The target was UPF0102 protein CAAU_1667, from bacteria: MFNKKKLGYLGEEIASRYLINKGYLIIQKNFRTKFGEIDIIARDGRYLVFVEVKLRKSLNLGYPREAVDYYKQQRIRNLANLYLAKKRIKDAFIRFDVVEIMLDENENVKSIYLIQNAFE

The starting binder was a nanobody, numbered here sequentially along its chain: EVQLVESGGGLVQPGRSLTLSCAASGFTSRISFMGWYRQAPGKQRELVAAIQWGFTYLADSVKGRFTISRDNAKNSIYLQMNSLRPEDTALYYCAAMLPLEMDHYWGQGTQVTVSS

This is the structural model for those sequences.
Amino acid sequence: MFNKKKLGYLGEEIASRYLINKGYLIIQKNFRTKFGEIDIIARDGRYLVFVEVKLRKSLNLGYPREAVDYYKQQRIRNLANLYLAKKRIKDAFIRFDVVEIMLDENENVKSIYLIQNAFE
Amino acid sequence: EVQLVESGGGLVQPGRSLTLSCAASGFTSRISFMGWYRQAPGKQRELVAAIQWGFTYLADSVKGRFTISRDNAKNSIYLQMNSLRPEDTALYYCAAMLPLEMDHYWGQGTQVTVSS
């Protein structure tokens, strides 16, 4: 029996491997607070990057591709600011990225799509 | 503190090979990232190869010619550089990062010069 937590961990593992292969340096996975969580925090060159991972199975036919909704974007921005404060980071170039992963019915990776600078 | 010592640089002719090594010492437990950067004169430092959590990265400019490996027992990484080209001439730096840390630890650099 698979659940959403197991699928979430699978997605983050796939995204981390993908990002490392693209030259990102993963600082932390699963930055959790009582206000929510950030899936991946990484460095891409001089950018400190907060990454949202979206994992979907292809069996969800008829559903359109979902952007990160406005309220989720606001939560991520607030969590990023909290991270900066906790780590006492004062001068950083910040970016918000999305990694979209589509699995087939056998849980093989069908596609990975990296959206850099997905929102501000 | 982590200290990084590079070795293996030198002057070689195009098409030849070199192996760079980097040994980490000091507080080395839990190093998650180790990698090689290079900086040619007048250019920005660029990531050439890295290992993080067993996953590897190679820059497009060196794929098929360079490989990276790690010896956890010696806290060392190695960059095997084959089919060297004049464009590979640079100061090569070893770098490491501990989990949850933002900053890299840097070695002093080792010069690689490829000239005909």
């Amino acid at each position: 029996m698979f659940n959403k937590k197991k699928l979430g961990y699978l997605g983050e593992e796939i995204a981390s491997r993908y990002l490392i292969n693209k030259g990102y340096l993963i600082i932390q996975k699963n930055f959790r607070t009582k206000f929510g969580e950030i899936d991946i925090i990484a460095r891409d060159g001089r950018y400190l990057v907060f990454v949202e991972v979206k994992l979907r199975k292809s069996l969800n036919l008829g559903y359109p591709r979902e952007a990160v909704d406005y309220y989720k974007q606001q939560r991520i921005r607030n969590l990023a600011n909290l991270y900066l404060a906790k780590k006492r980071i004062k001068d950083a170039f910040i970016r918000f990225d999305v990694v979209e992963i589509m699995l087939d019915e056998n849980e093989n990776v069908k596609s990975i799509y990296l959206i850099q600078n997905a929102f501000e | 503190e982590v200290q990084l010592v590079e070795s293996g640089g030198g002057l070689v002719q195009p098409g030849r090979s070199l192996t760079l090594s980097c040994a980490a010492s000091g507080f080395t437990s839990r190093i998650s990232f180790m990698g090689w950067y290079r900086q040619a004169p007048g250019k920005q430092r660029e990531l050439v190869a890295a290992i993080q959590w067993g996953f590897t990265y190679l820059a497009d400019s060196v794929k098929g010619r360079f490989t990276i490996s790690r010896d956890n027992a010696k806290n060392s990484i190695y960059l095997q550089m084959n089919s060297l080209r004049p464009e590979d001439t640079a100061l090569y730096y070893c770098a490491a990062m501990l989990p949850l840390e933002m900053d890299h630890y840097w070695g002093q650099g080792t010069q690689v010069t490829v000239s005909s």

All structures were computed models of target and binder, and every binding outcome was predicted from them rather than measured.

The first mutant carried Gln52Trp in the binder's CDR2. Gln52 had rested against target Ile20 and Ile26 and formed a hydrogen bond to the Ile26 backbone. With this edit, the binder was predicted to bind less readily than the starting sequence, which remained the working design. The mutant could not be placed reliably on the target. The bulky indole probably could not reproduce the hydrogen bond made by the slender glutamine.

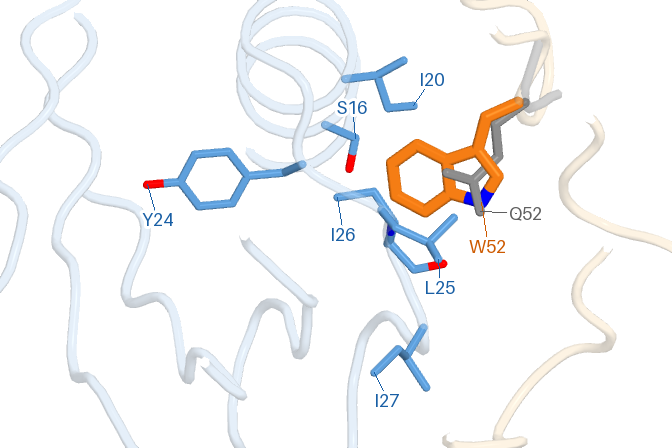
Gln52Trp is laid onto the earlier design's pose near target Ile20, Leu25 and Ile26, with the old side chain gray, the new one orange and the target's residues blue. The close-ups each come from a single predicted structure, whose polar contacts are dashed; the description keeps to bonds found in a majority of the models.

Met102Trp changed a CDR3 residue that had lain among target Ile27, Leu48, Tyr83 and Ile89. Its predicted effect was weaker binding. No dependable arrangement of the complex emerged. Tryptophan was chemically plausible among such hydrophobic neighbors, but its rigid rings may have needed more room than the flexible methionine.

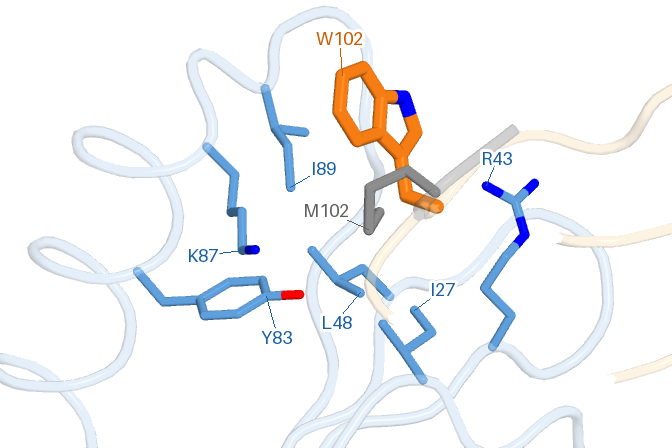
Met102Trp is shown among target Ile27, Leu48, Tyr83 and Ile89.

Tyr57Val replaced a CDR2 ring that had covered target Asn21, Lys22 and Gly23, where a helix ran into a loop. With valine, computed binding came out weaker than for the working design. The binder's position was left uncertain. Because glycine has no side chain, it can leave backbone open for a flat ring to lie against, and a short, branched valine was probably a poor substitute.

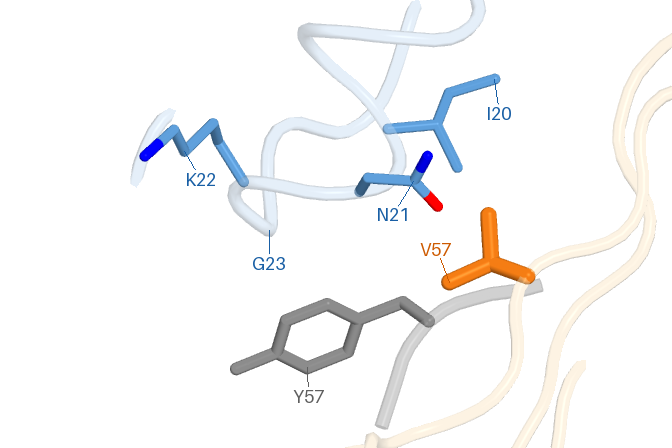
Tyr57Val appears beside target Asn21, Lys22 and Gly23.

Gln52Val put a small hydrophobic residue in place of the glutamine that touched target Ile20 and bonded to the Ile26 backbone. In the model, binding moved downward relative to the working design. No trustworthy contacts could be assigned. Valine has no side-chain hydrogen-bonding group, which suggested that matching the hydrophobic isoleucines was not enough at this position.

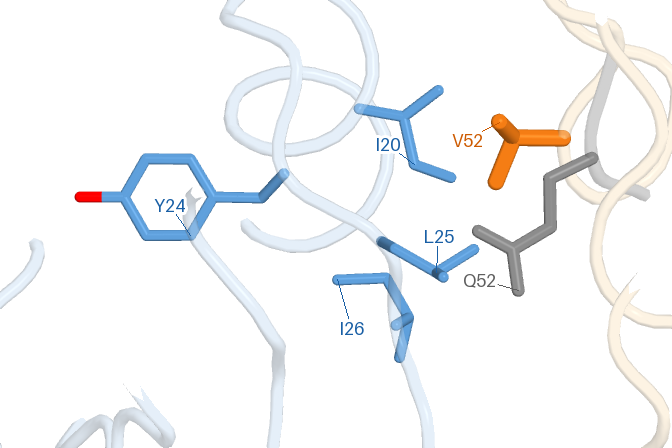
Gln52Val is superimposed on the earlier design's pose near target Ile20 and Ile26.

The next mutant combined Phe55Arg in CDR2 with Leu100Asp in CDR3. Phe55 had leaned on target Arg17 and Ile20, while Leu100 had touched target Gln28 and made a backbone hydrogen bond with Lys87. The pair was expected to weaken binding. The mutant had no well-defined placement. Arginine may have been repelled by target Arg17, and aspartate may have been costly to shield from water, but neither edit could be blamed individually.

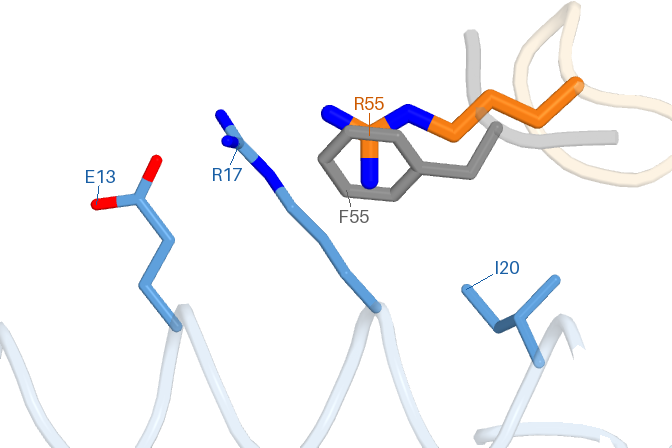
Phe55Arg is shown with target Glu13, Arg17 and Ile20.

Met102Val shortened the CDR3 side chain that contacted target Ile27, Leu48, Tyr83 and Ile89. The edit strengthened predicted binding and was carried into the working design. Val102 no longer reached Leu48, but it kept the other contacts and gained a backbone hydrogen bond with target Arg43. A compact hydrophobic residue may have let the loop settle more favorably, while giving up less flexibility on binding than methionine.

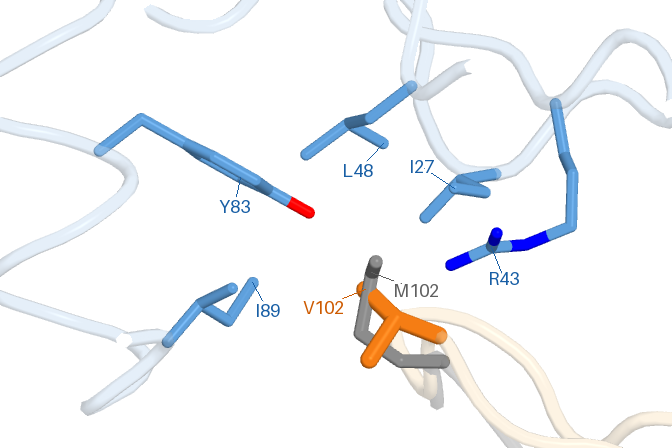
Met102Val is drawn with target Ile27, Arg43, Leu48, Tyr83 and Ile89.

Gln52Tyr and Tyr57Ser were then made together in CDR2. In the working design, Gln52 still met target Ile20 and Ile26 and held its hydrogen bond, while Tyr57 lay against target Lys22 and Gly23. So altered, the binder was predicted to bind far less readily. Its orientation could not be established. Losing both the amide at 52 and the ring at 57 was a plausible cause, although this mutant could not separate their effects.

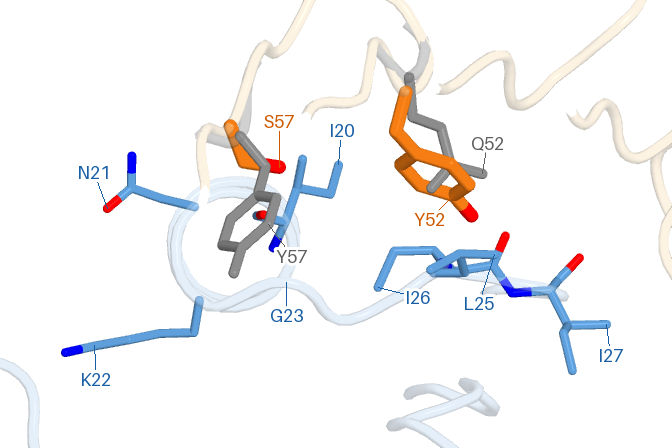
Gln52Tyr and Tyr57Ser are laid onto the earlier design's pose beside target Ile20, Lys22, Gly23 and Ile26.

His104Leu altered a CDR3 residue that had rested on Leu25, in a strand of the target. The predicted effect was much stronger binding, and this mutant became the working design. Leu104 touched the same Leu25, so the gain came without a new partner. An aliphatic side chain probably suited this hydrophobic neighborhood better than an imidazole, whose polar nitrogens favor water or hydrogen-bond partners.

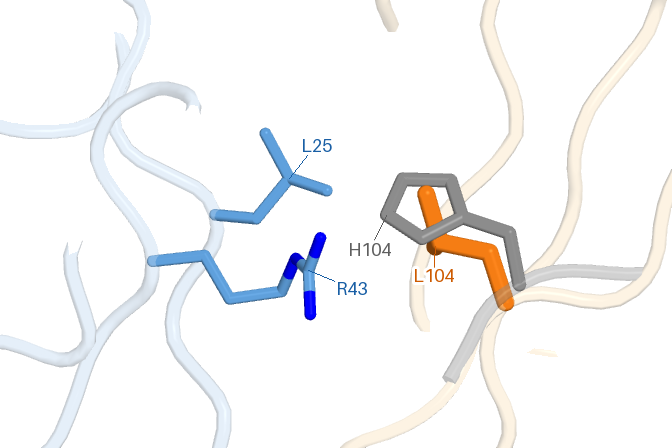
His104Leu appears next to target Leu25 and Arg43.

Tyr57Ile exchanged the ring over target Lys22 and Gly23 for a branched aliphatic group. With isoleucine, modeled binding came out far weaker than for the working design. The complex was too uncertain for contacts to be read. As with valine, hydrophobic character alone seemed unable to replace the broad face of tyrosine.

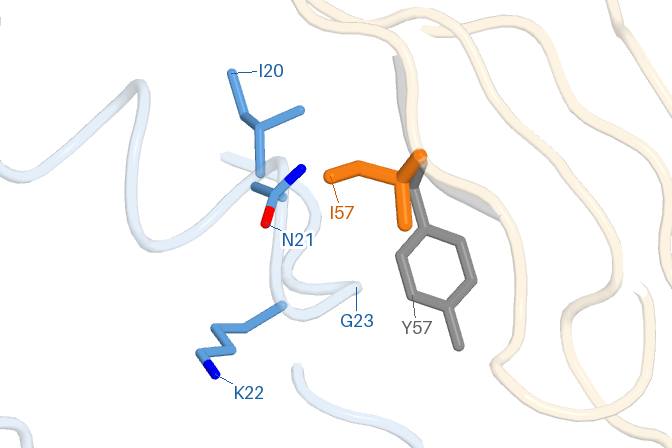
Tyr57Ile is superimposed on the earlier design's pose near target Lys22 and Gly23.

Gln52Tyr was next made alone, removing the amide that sat by target Ile20 and bonded to the Ile26 backbone. According to the model, binding fell sharply from that of the working design. Again no reliable placement was found. Tryptophan, valine and tyrosine had all fared worse than glutamine despite their different sizes, which pointed to a need for its particular reach and hydrogen bond.

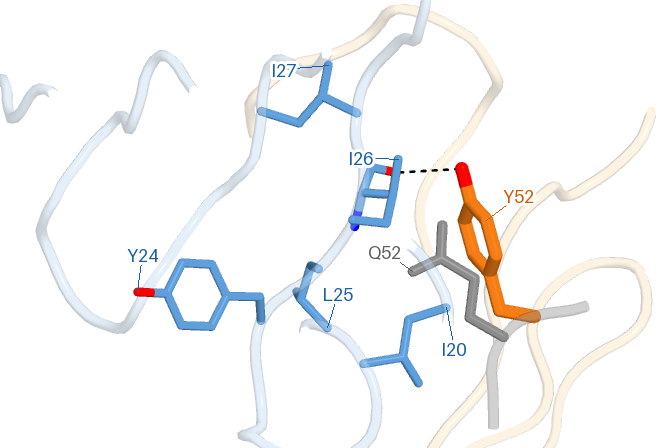
Gln52Tyr is shown with target Ile20, Leu25 and Ile26.

Leu104Tyr placed an aromatic ring where the binder's leucine had touched target Leu25. The edit was expected to weaken binding greatly. Tyr104 kept the Leu25 contact and also reached target Arg43, but binder Met97 lost its contact with target Ile27. The larger side chain may have disturbed the neighboring CDR3 packing, so that touching more of the target at one position did not improve the whole interface.

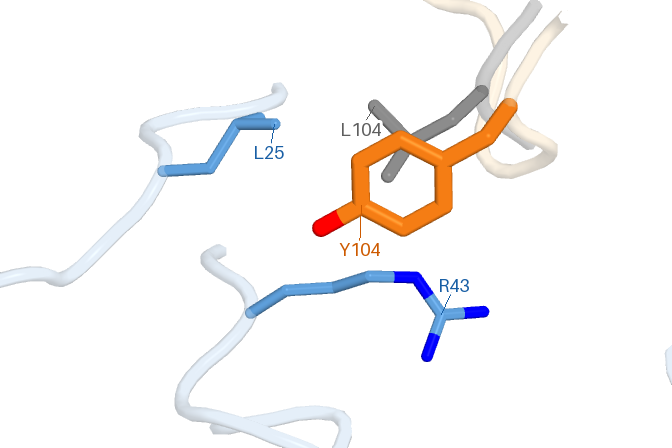
Leu104Tyr is drawn beside target Leu25 and Arg43.

Tyr57Arg substituted a long, positively charged side chain for the ring on target Lys22 and Gly23. This greatly weakened predicted binding. Arg57 retained only Gly23; in addition, the binder's framework residue Leu47 parted from Gly23, and its CDR2 residue Trp53 parted from target Ile20. Loss of the ring, perhaps compounded by repulsion from Lys22, appeared to loosen the surrounding interface.

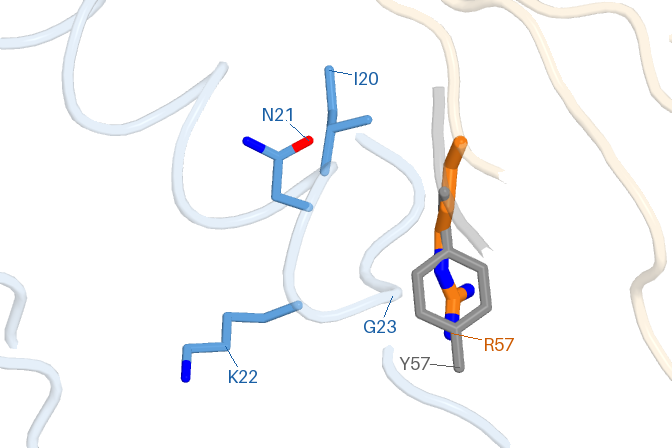
Tyr57Arg appears with target Asn21, Lys22 and Gly23.

Tyr57Phe removed only the hydroxyl from the side chain lying on target Lys22 and Gly23. Bearing this edit, the binder was predicted to bind about as before, and the working design kept tyrosine. Phe57 preserved both contacts. The comparison suggested that the aromatic ring did the useful work and that the hydroxyl added little.

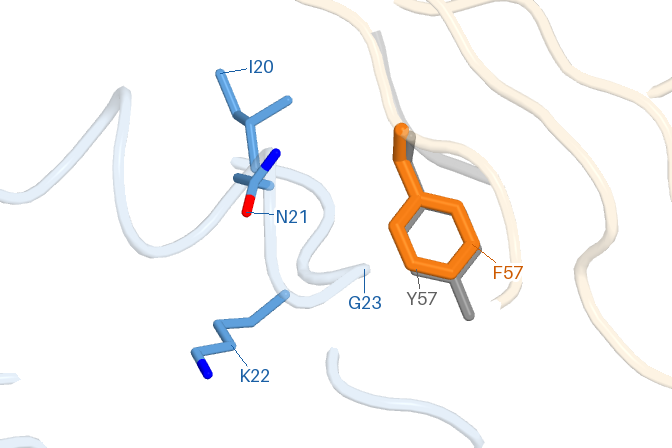
Tyr57Phe is shown against target Asn21, Lys22 and Gly23.

Another mutant joined Tyr57His to Met97Tyr. Tyr57 had contacted target Lys22 and Gly23, and Met97 in CDR3 had lain against target Leu25 and Ile27. With both edits, computed binding came out weaker than for the working design. His57 touched Asn21, Lys22 and Gly23 and formed hydrogen bonds to the backbones of Asn21 and Gly23, while Tyr97 kept the methionine's partners. These contacts did not explain the decline, and either edit could have contributed.

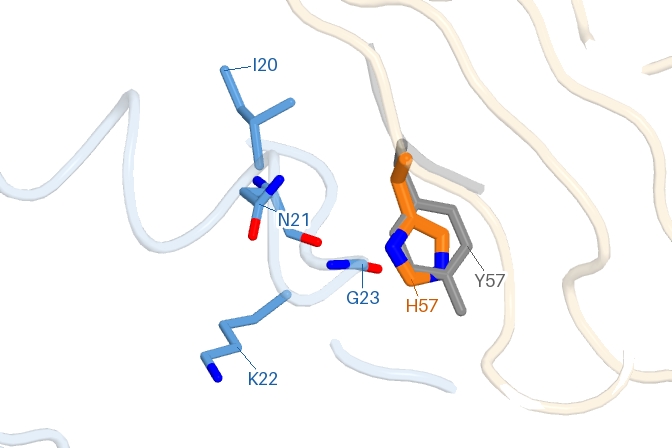
Tyr57His is drawn near target Asn21, Lys22 and Gly23.

Val102Asp introduced a negative charge where valine had nestled among target Ile27, Tyr83 and Ile89 and made a backbone hydrogen bond with Arg43. In the model, binding dropped far below that of the working design. Asp102 held on to Ile27 alone, and the hydrogen bond disappeared. A carboxylate is costly to strip of water, and this largely hydrophobic patch probably offered little in return, even with Arg43 nearby.

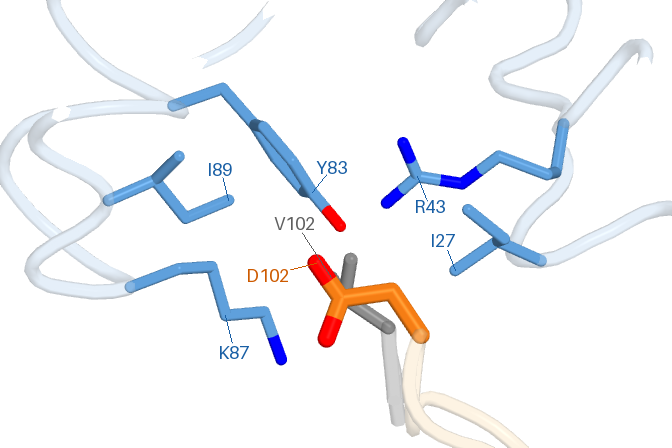
Val102Asp appears among target Ile27, Arg43, Tyr83 and Ile89.

Tyr57Leu set a fairly large aliphatic side chain in place of the ring that met target Lys22 and Gly23. The edit was expected to weaken binding severely. Leu57 touched only Gly23, and binder Leu47 lost its own contact with that residue, although Gln52 gained one with target Leu25. Leucine branches farther from the backbone than valine or isoleucine, so their shared shortcoming was more likely the lack of a flat ring than the position of the branch.

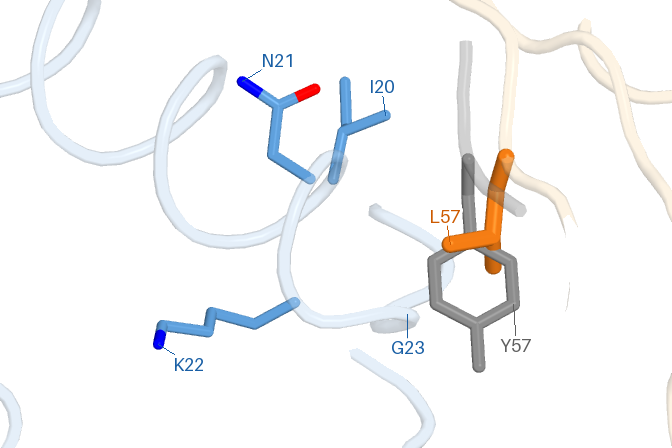
Tyr57Leu is shown beside target Asn21, Lys22 and Gly23.

Phe33Ala in CDR1 was combined with Phe55Val in CDR2. Phe33 had rested on target Leu25, and Phe55 on target Arg17 and Ile20. Together the edits strengthened predicted binding, and both entered the working design. Ala33 only grazed Leu25, whereas Val55 kept Arg17 and Ile20 and added Asn21. Binder Thr56 gained a backbone hydrogen bond with target Asn21, and Leu104 shifted from target Leu25 to Arg43. The smaller side chains may have let CDR2 sit closer to the target helix, but neither edit could be credited alone.

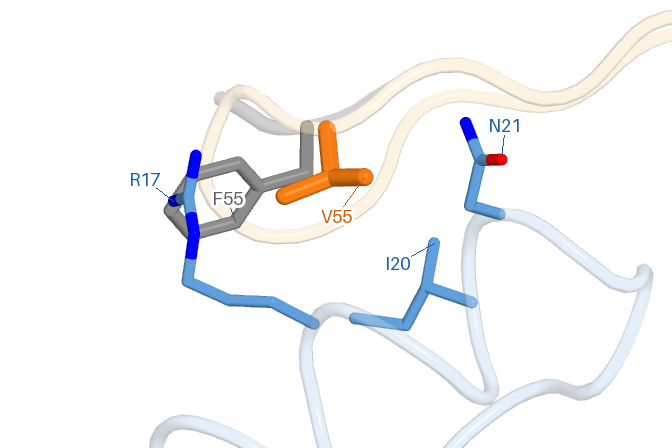
Phe55Val is drawn with target Arg17, Ile20 and Asn21.

The best design overall carried Phe33Ala, Phe55Val, Met102Val and His104Leu, had a confidently modeled interface, and was predicted to bind far better than the start: EVQLVESGGGLVQPGRSLTLSCAASGFTSRISAMGWYRQAPGKQRELVAAIQWGVTYLADSVKGRFTISRDNAKNSIYLQMNSLRPEDTALYYCAAMLPLEVDLYWGQGTQVTVSS

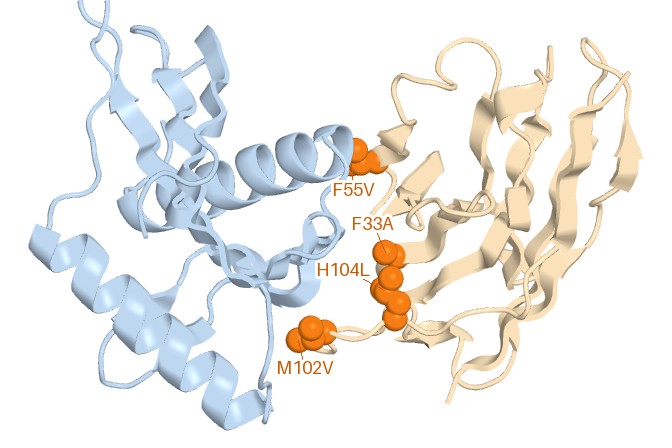
The whole final complex is shown with the target pale blue, the binder pale orange and the side chains that differ from the start as orange spheres.

Taken together, the predictions favored a binder that covered the target's helix and loop from Arg17 to Gly23 with CDR2, and shared the following strand between CDR2 and CDR3. They favored glutamine at binder position 52, hydrogen-bonded to the target Ile26 backbone, and tyrosine or phenylalanine at 57, lying over Lys22 and Gly23. Valine at 55 and alanine at 33 were favored as a pair. Binder Leu47, Trp53, Thr56, Met97 and Leu100 completed the interface, with Leu100 bonding backbone to backbone with target Ile27, although none of these was varied alone.

In CDR3, the predictions favored aliphatic residues of modest size: valine at 102, against target Ile27, Tyr83 and Ile89, and leucine at 104, near target Leu25 and Arg43. They disfavored great bulk or negative charge at 102, polar rings at 104, aliphatic or positively charged residues at 57, and aromatic or small hydrophobic replacements for Gln52. Arg55 with Asp100, and His57 with Tyr97, were likewise combinations to avoid.